# Shaping a minibinder for a DeoR-type protein

The target was the HTH deoR-type domain-containing protein from Hornefia.

Target sequence: MTATERREEIMRIIVVRRRENMTNLARELGVTTRTIRNDILVLTSSYPLETVRGHGGGVYLPDDYQPYKNTLSRKHTETILNLKGRVSEDEWKELEQILREHSPWFPDLDK

Starting minibinder: SENFMSIDEMREALEVLRFLAHNYNFHDLYDDMNKLEEYIDRVSESGDERAIEEAHDRLLELLKKFIKEVKRR

Predicted complex (target, then binder):
């Protein structure tokens, strides 16, 4: 699993759970807590992740954060999927990467 | 099937492109998107099939331009 793939999985987990602790993320992803902390630092440049220190601490998304501003909606995801076959293979590969980076719906709809 | 987009499909695709361009801060595309939206609106009113095909071609051209900007990131 590359660092990019791991960071994408961290975001999928946090979008669903809204909060998680570093130890659980490390255990689920098979890496150290230091690796998870570094990943969270990188993700904070793109997402408003908050961290809490100490026992019971972790990472969470603020209650007022609207993921739809920074993520594709289900409808947007379906619209992009409908472009398959209407664009070149090269163009589709770039759109597919955009879906992987920005759509929490893509894993479910790409079946 | 059909590779050719309807007016409604073109509007939906343009809406998604506008959303993505804002998120990526691709400000240079905004005028092209606005002009294409106005053209699609006029084409929708007339129903001229040749103009619809031209709008489709313009949308694909804009999509190519958008993807070029994504690759440059």
């Amino acid at each position: 699993m590359t660092a990019t793939e791991r960071r994408e999985e961290i975001m999928r987990i946090i979008v669903v759970r809204r909060r998680e602790n570093m130890t659980n993320l490390a255990r689920e992803l098979g890496v150290t807590t230091r690796t998870i902390r570094n990943d969270i630092l990188v993700l904070t440049s793109s997402y408003p992740l908050e961290t809490v220190r100490g026992h019971g601490g972790g990472v969470y998304l603020p209650d007022d954060y609207q993921p739809y501003k920074n993520t594709l909606s289900r409808k947007h995801t379906e619209t992009i999927l409908n472009l398959k076959g209407r664009v070149s293979e090269d163009e589709w590969k770039e759109l597919e990467q955009i879906l992987r980076e920005h759509s929490p719906w893509f894993p479910d709809l790409d079946k | 099937s059909e590779n050719f987009m309807s007016i409604d499909e073109m509007r939906e695709a343009l809406e998604v492109l506008r959303f993505l361009a804002h998120n990526y801060n691709f400000h240079d595309l905004y005028d092209d998107m606005n002009k294409l939206e106005e053209y699609i609106d006029r084409v929708s009113e007339s129903g001229d099939e040749r103009a619809i095909e031209e709008a489709h071609d313009r949308l694909l051209e804009l999509l190519k331009k958008f993807i070029k900007e994504v690759k440059r990131r």

All structures and binding effects described here were predicted by computation, and none was measured.

## The binder's first helix

Trial 1 made two changes to the starting binder, Phe19Gln and Lys64Tyr, and was predicted to destabilize the complex severely. Phe19 had rested against target Tyr68, Thr71, Leu72 and His76, whereas glutamine only grazed target Asn70. On the third helix, Tyr64 kept little of lysine's contact with target Glu91. Lost packing at either site could explain the drop.

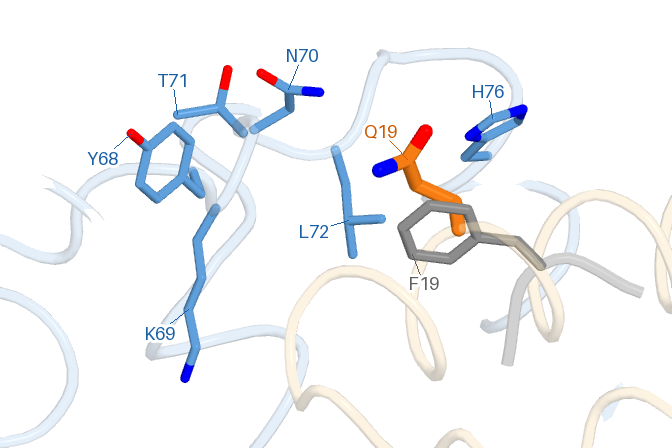
Phe19Gln, with the old side chain in gray, the new one in orange and target residues, including Tyr68, Leu72 and His76, in blue. Throughout, dashed lines are the polar contacts of just the one model drawn; the discussion ignores those that don't recur across predictions.

Trial 2, Ala13Leu with Phe19Ile, was predicted to be advantageous. Alanine had hardly reached target Thr79, but leucine packed against both it and target Leu83. Ile19 kept only target Leu72, while binder Asn23 gained hydrogen bonds to target His102 and the Asn70 backbone. These gains may have outweighed a lost salt bridge between binder Glu9 and target Arg86. This design became the template, the running best on which further changes were made.

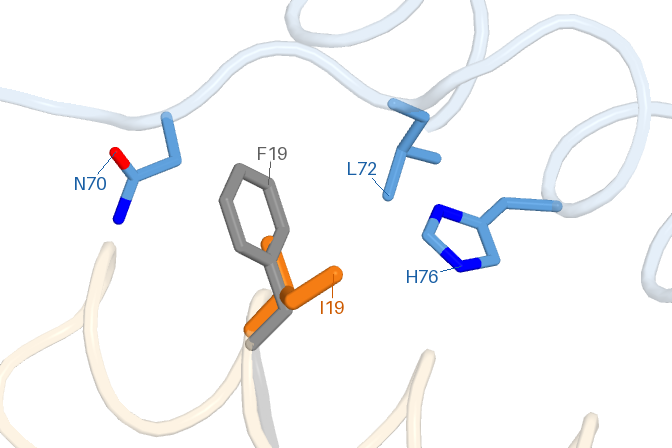
Phe19Ile beside target Asn70, Leu72 and His76, with the old binder laid onto the new pose.

Trial 3 combined Glu12His with Leu20Ser and was far inferior to the template by the score. Glu12 had formed a salt bridge with target Lys75, and Leu20 had nestled among target Leu72, Ile98 and His102. The variant could not be placed reliably, plausibly because it gave up both a charge pair and a hydrophobic anchor.

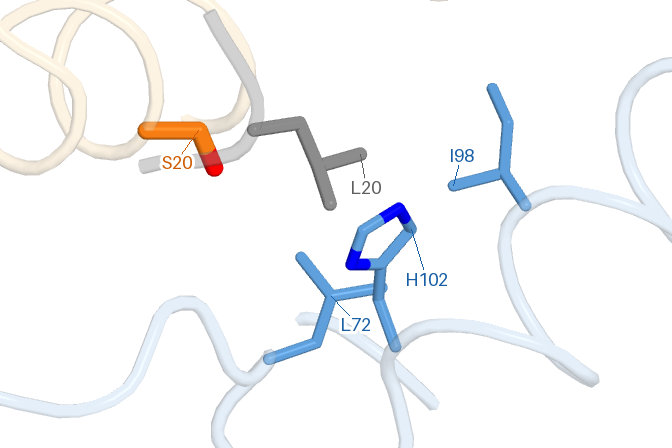
Leu20Ser with target Leu72, Ile98 and His102.

In trial 4, Phe4Gln and Leu20Phe were predicted to be highly damaging. Loop position 4 skimmed target Arg86 either way. Phe20 kept leucine's partners, but binder Ile19 lost target Leu72 and binder Asn23 lost its hydrogen bonds, suggesting that the bulkier ring displaced its neighbors.

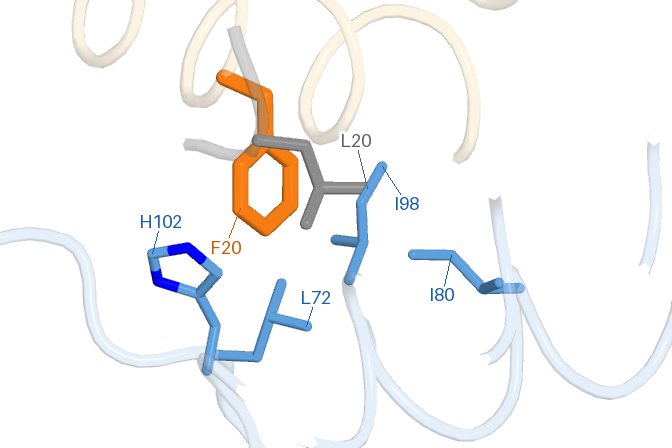
Leu20Phe among target Leu72, Ile80, Ile98 and His102.

Trial 5 introduced Glu12Arg and Glu15Asp, which were predicted to be tolerated but were not carried forward. Arg12 still lay against target Lys75 without the salt bridge, and the shorter Asp15 gave up a faint contact with target His76. That salt bridge therefore seemed dispensable.

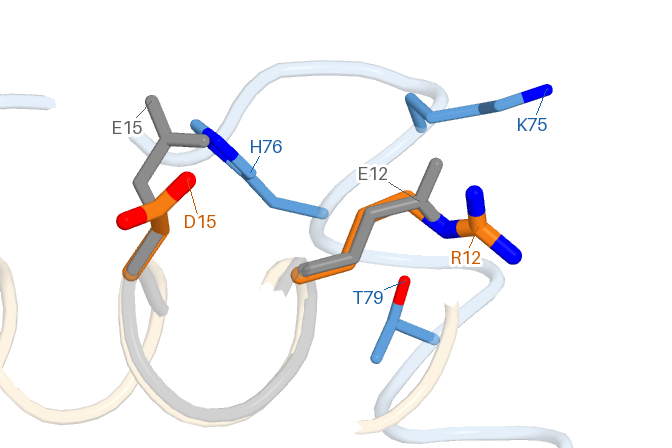
Glu12Arg and Glu15Asp near target Lys75, His76 and Thr79.

Trial 6, Tyr24Lys with Tyr30Phe, was predicted to destabilize the complex. Lys24 kept a hydrogen bond to target His102 and added a salt bridge to target Glu101, but lost tyrosine's packing on the histidine. Binder Asn3, Ile19 and Asn23 also lost contacts. Position 30, on the second helix, had no stable target contact either way, so the missing ring at 24 was the likelier cause.

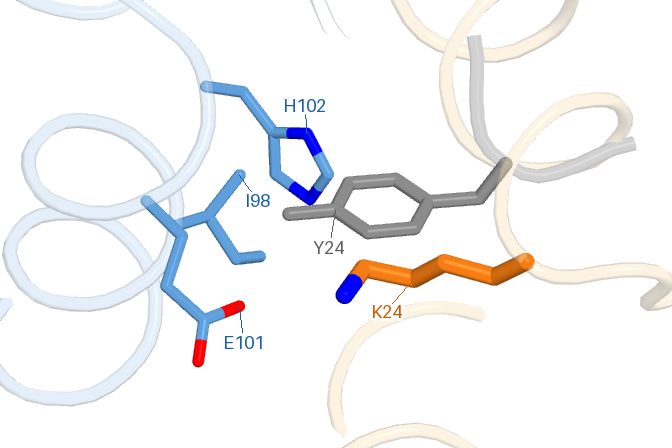
Tyr24Lys with target Ile98, Glu101 and His102.

Met5Gln and Leu13His, in trial 7, were inferior by the score. Loop residue 5 lost its light touch on target Arg86. His13 retained the packing on target Thr79 and Leu83 and added a hydrogen bond to the Thr79 backbone, which may not have repaid the cost of partly burying a polar ring.

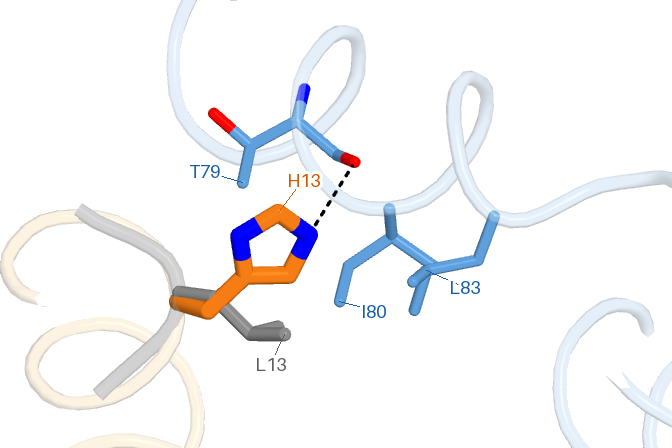
Leu13His beside target Thr79, Ile80 and Leu83.

## The third helix and target Ile98

Trial 8 paired Phe66Tyr with Val70Arg and was predicted to be very damaging. Both positions still touched target Ile98, and Arg70 added salt bridges to target Glu94 and Glu101, while binder Leu63 shifted from target Leu83 to Leu95. Polar groups may have suited this hydrophobic patch poorly, and exposed salt bridges often contribute little.

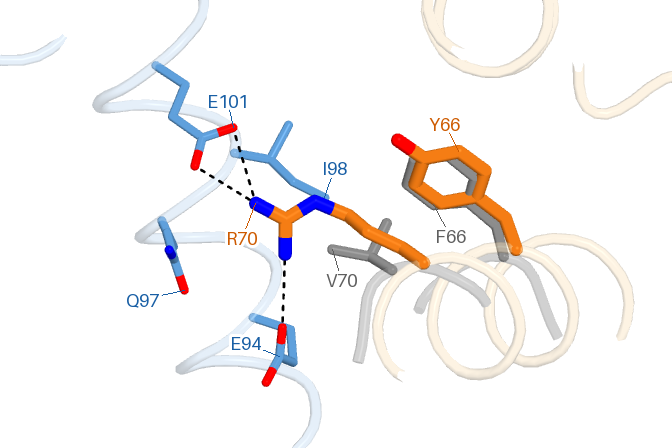
Val70Arg and Phe66Tyr with target Glu94, Ile98 and Glu101.

In trial 9, Lys64Arg and Phe66Ile were predicted to destabilize the complex. Arg64 added a salt bridge to the existing contact with target Glu91. However, Ile66 fell short of target Ile98 and binder Leu20 lost target Leu72, so a new charge pair again came with disturbed hydrophobic packing.

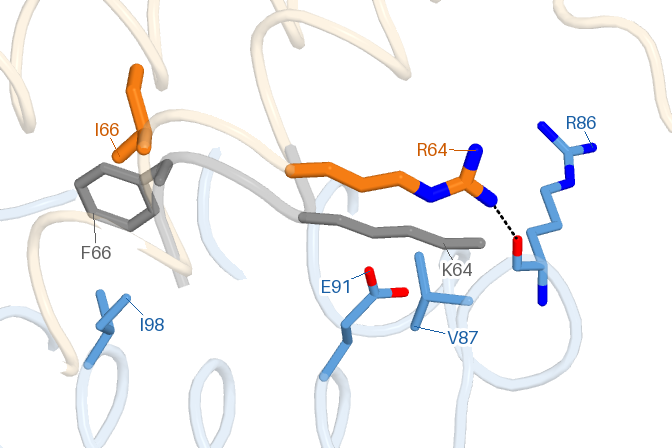
Lys64Arg and Phe66Ile with target Glu91 and Ile98.

Trial 10, Leu20Met with Phe66Leu, was inferior to the template by the score. Met20 held target Ile98 but let go of target Leu72 and His102, and Leu66 lost the ring's contact with Ile98. Both replacements were hydrophobic, which suggested that shape mattered too.

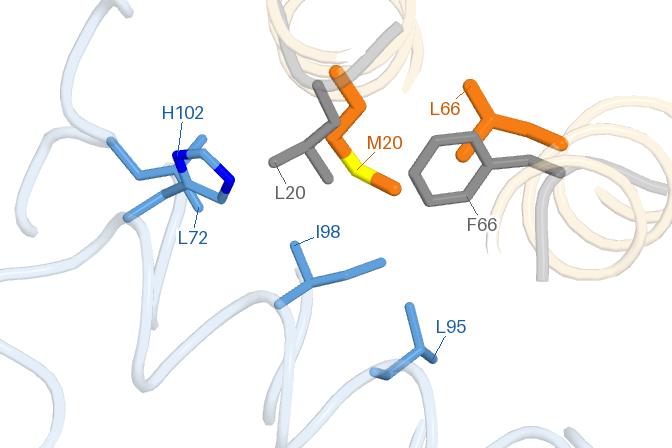
Leu20Met and Phe66Leu among target Leu72, Leu95, Ile98 and His102.

## Around the target's Asn70 loop and neighboring helices

Trial 11 brought in His22Leu and His27Asn and was level with the template by the score, so neither was kept. Position 22 traded a hydrogen bond to target Asn70 for one from its own backbone to target Gln66, and position 27 stayed out of the interface. Binder Phe66 lost target Ile98 at no evident net cost.

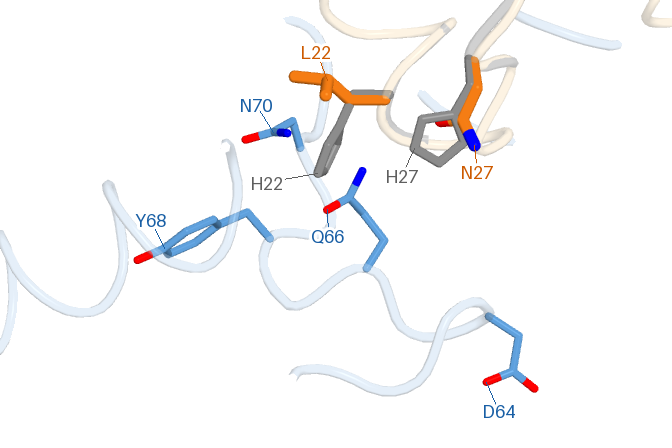
His22Leu and His27Asn, shown with target Gln66, Tyr68 and Asn70.

Glu15Leu and Val16Tyr, in trial 12, were predicted to destabilize the complex greatly. Glu15 had only brushed target His76, but Val16 had been enclosed by target Leu72, His76, Thr79 and Ile80. No dependable bound arrangement emerged, perhaps because tyrosine was too large for that space.

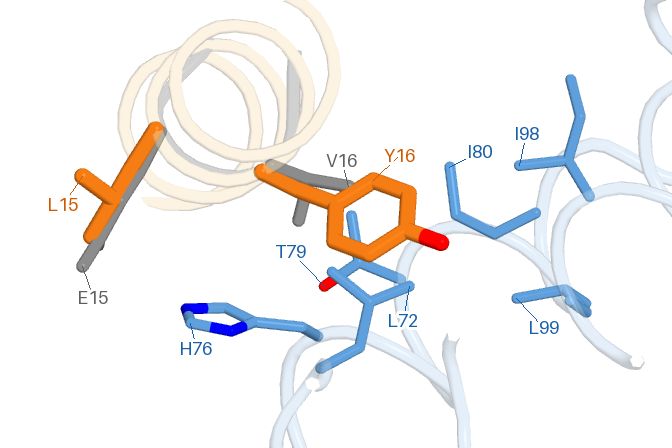
Val16Tyr and Glu15Leu laid onto the earlier design's pose, near target Leu72, His76, Thr79 and Ile80.

Trial 13 joined Tyr24Lys and Phe66Ile and was far inferior by the score. Lys24 paired with target Glu101 but abandoned target His102. Binder positions 66 and 70 both lost target Ile98, and binder Leu20 lost target Leu72. Removing both rings appeared to loosen the whole patch.

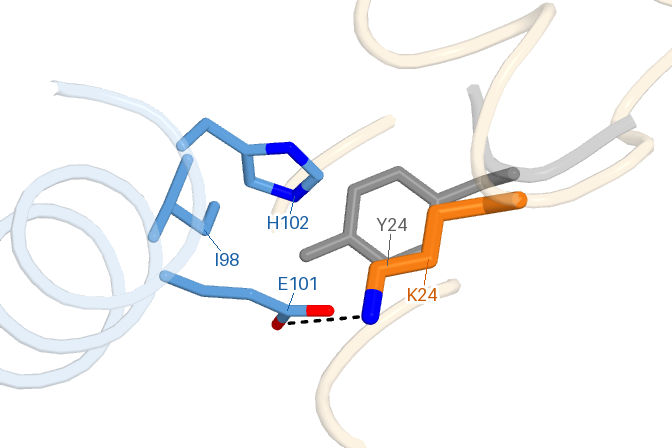
Tyr24Lys beside target Ile98, Glu101 and His102.

In trial 14, Phe4Val and Asn23Tyr were predicted to be tolerated, leaving the template unchanged. Position 4 still only skimmed target Arg86. Tyr23 replaced asparagine's hydrogen bonds with one to the backbone of target Thr71 and leaned on target Asn70, apparently a fair exchange.

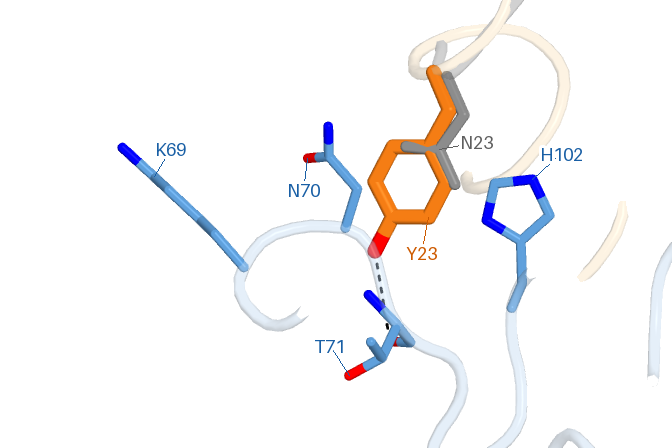
Asn23Tyr near target Asn70, Thr71 and His102, with the old binder laid onto the new pose.

Trial 15, Val16Ser with Asn23His, was predicted to be damaging. Ser16 kept target His76 and Ile80 but lost Leu72 and Thr79. His23 touched target Asn70 and His102 without hydrogen bonding to either. A hydroxyl in largely nonpolar surroundings, the missing bonds, or both could have been responsible.

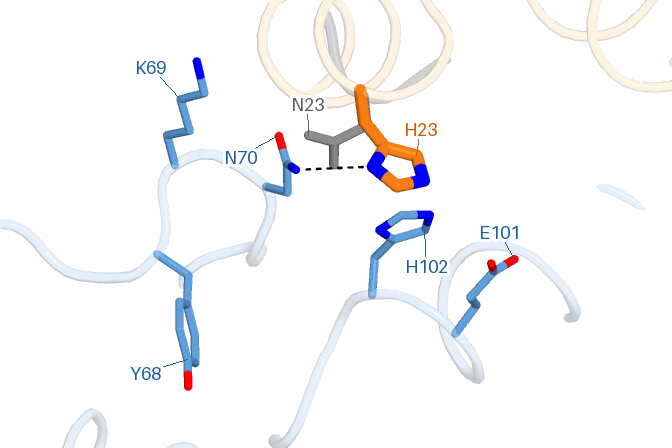
Asn23His with target Lys69, Asn70 and His102.

Trial 16 combined Glu15Leu and Leu20Lys, which were predicted to be severely damaging. The binder found no convincing position on the target. Lysine would have put a charge where leucine had met target Leu72 and Ile98, a likely penalty, although Glu15Leu was shared with trial 12 and could also have contributed.

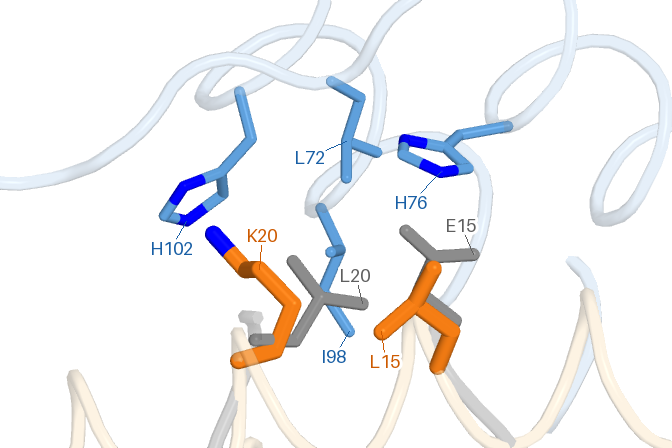
Leu20Lys and Glu15Leu laid onto the earlier design's pose, with target Leu72, His76, Ile98 and His102.

Ile19Leu and Leu63Trp, in trial 17, were inferior by the score. Leu19 only grazed target Thr71 and Leu72, loosening isoleucine's hold on the latter. On the third helix, Trp63 kept target Leu83 and also reached target Ile80 and Leu95. These mixed contacts did not clearly explain the result.

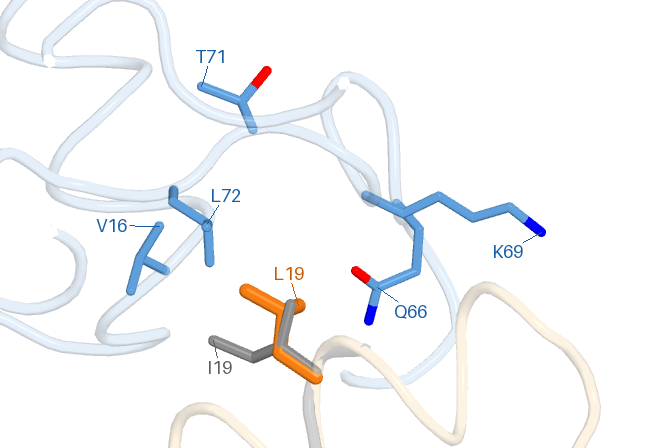
Ile19Leu near target Thr71 and Leu72, with the old binder laid onto the new pose.

Trial 18, Val16Ala with His22Arg, was predicted to stabilize the complex, and both changes were kept. Ala16 retained only target His76, and Arg22 gave up the hydrogen bond to target Asn70 without finding a lasting partner. Binder Leu13 and Leu63 also lost some packing, so the contacts did not explain the gain. Alanine favors helices more than valine does, which may have helped, but neither change was tested alone.

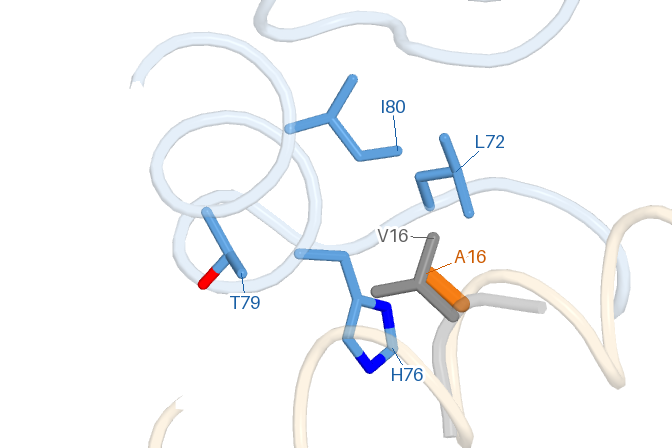
Val16Ala with target Leu72, His76, Thr79 and Ile80.

## The interface as a whole

The best design came from trial 18 and carried Ala13Leu, Val16Ala, Phe19Ile and His22Arg. It was far superior to the start by the score, with a confidently predicted interface.

Final minibinder: SENFMSIDEMRELLEALRILARNYNFHDLYDDMNKLEEYIDRVSESGDERAIEEAHDRLLELLKKFIKEVKRR

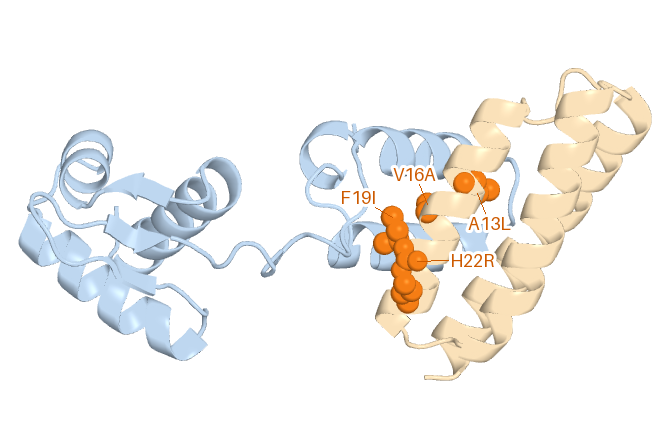
The final complex, with the target in pale blue, the binder in pale orange and side chains that differ from the start as orange spheres.

The predictions favored a closely fitted hydrophobic stripe on the binder's first helix: leucine at 13 against target Leu83, a small nonpolar residue at 16 against target His76, isoleucine at 19 against target Leu72, and leucine at 20 among target Leu72, Ile98 and His102. Beside it, they favored a hydrogen-bonding residue at 23 and tyrosine at 24, near the target's Asn70 loop and His102. Binder Glu12 and Glu15 met target Lys75 and His76 but accepted some variation.

On the third helix, binder Lys64, Ile67, Val70 and Lys71 covered target Glu91, Glu94, Leu95 and Ile98. Keeping binder Phe66 was also favored, although its target contact came and went.

Because changes came in pairs, these individual preferences remained inferences. Overall, the predictions argued against replacing binder Leu20, putting a bulky or polar side chain at 16, or trading snug packing for extra salt bridges.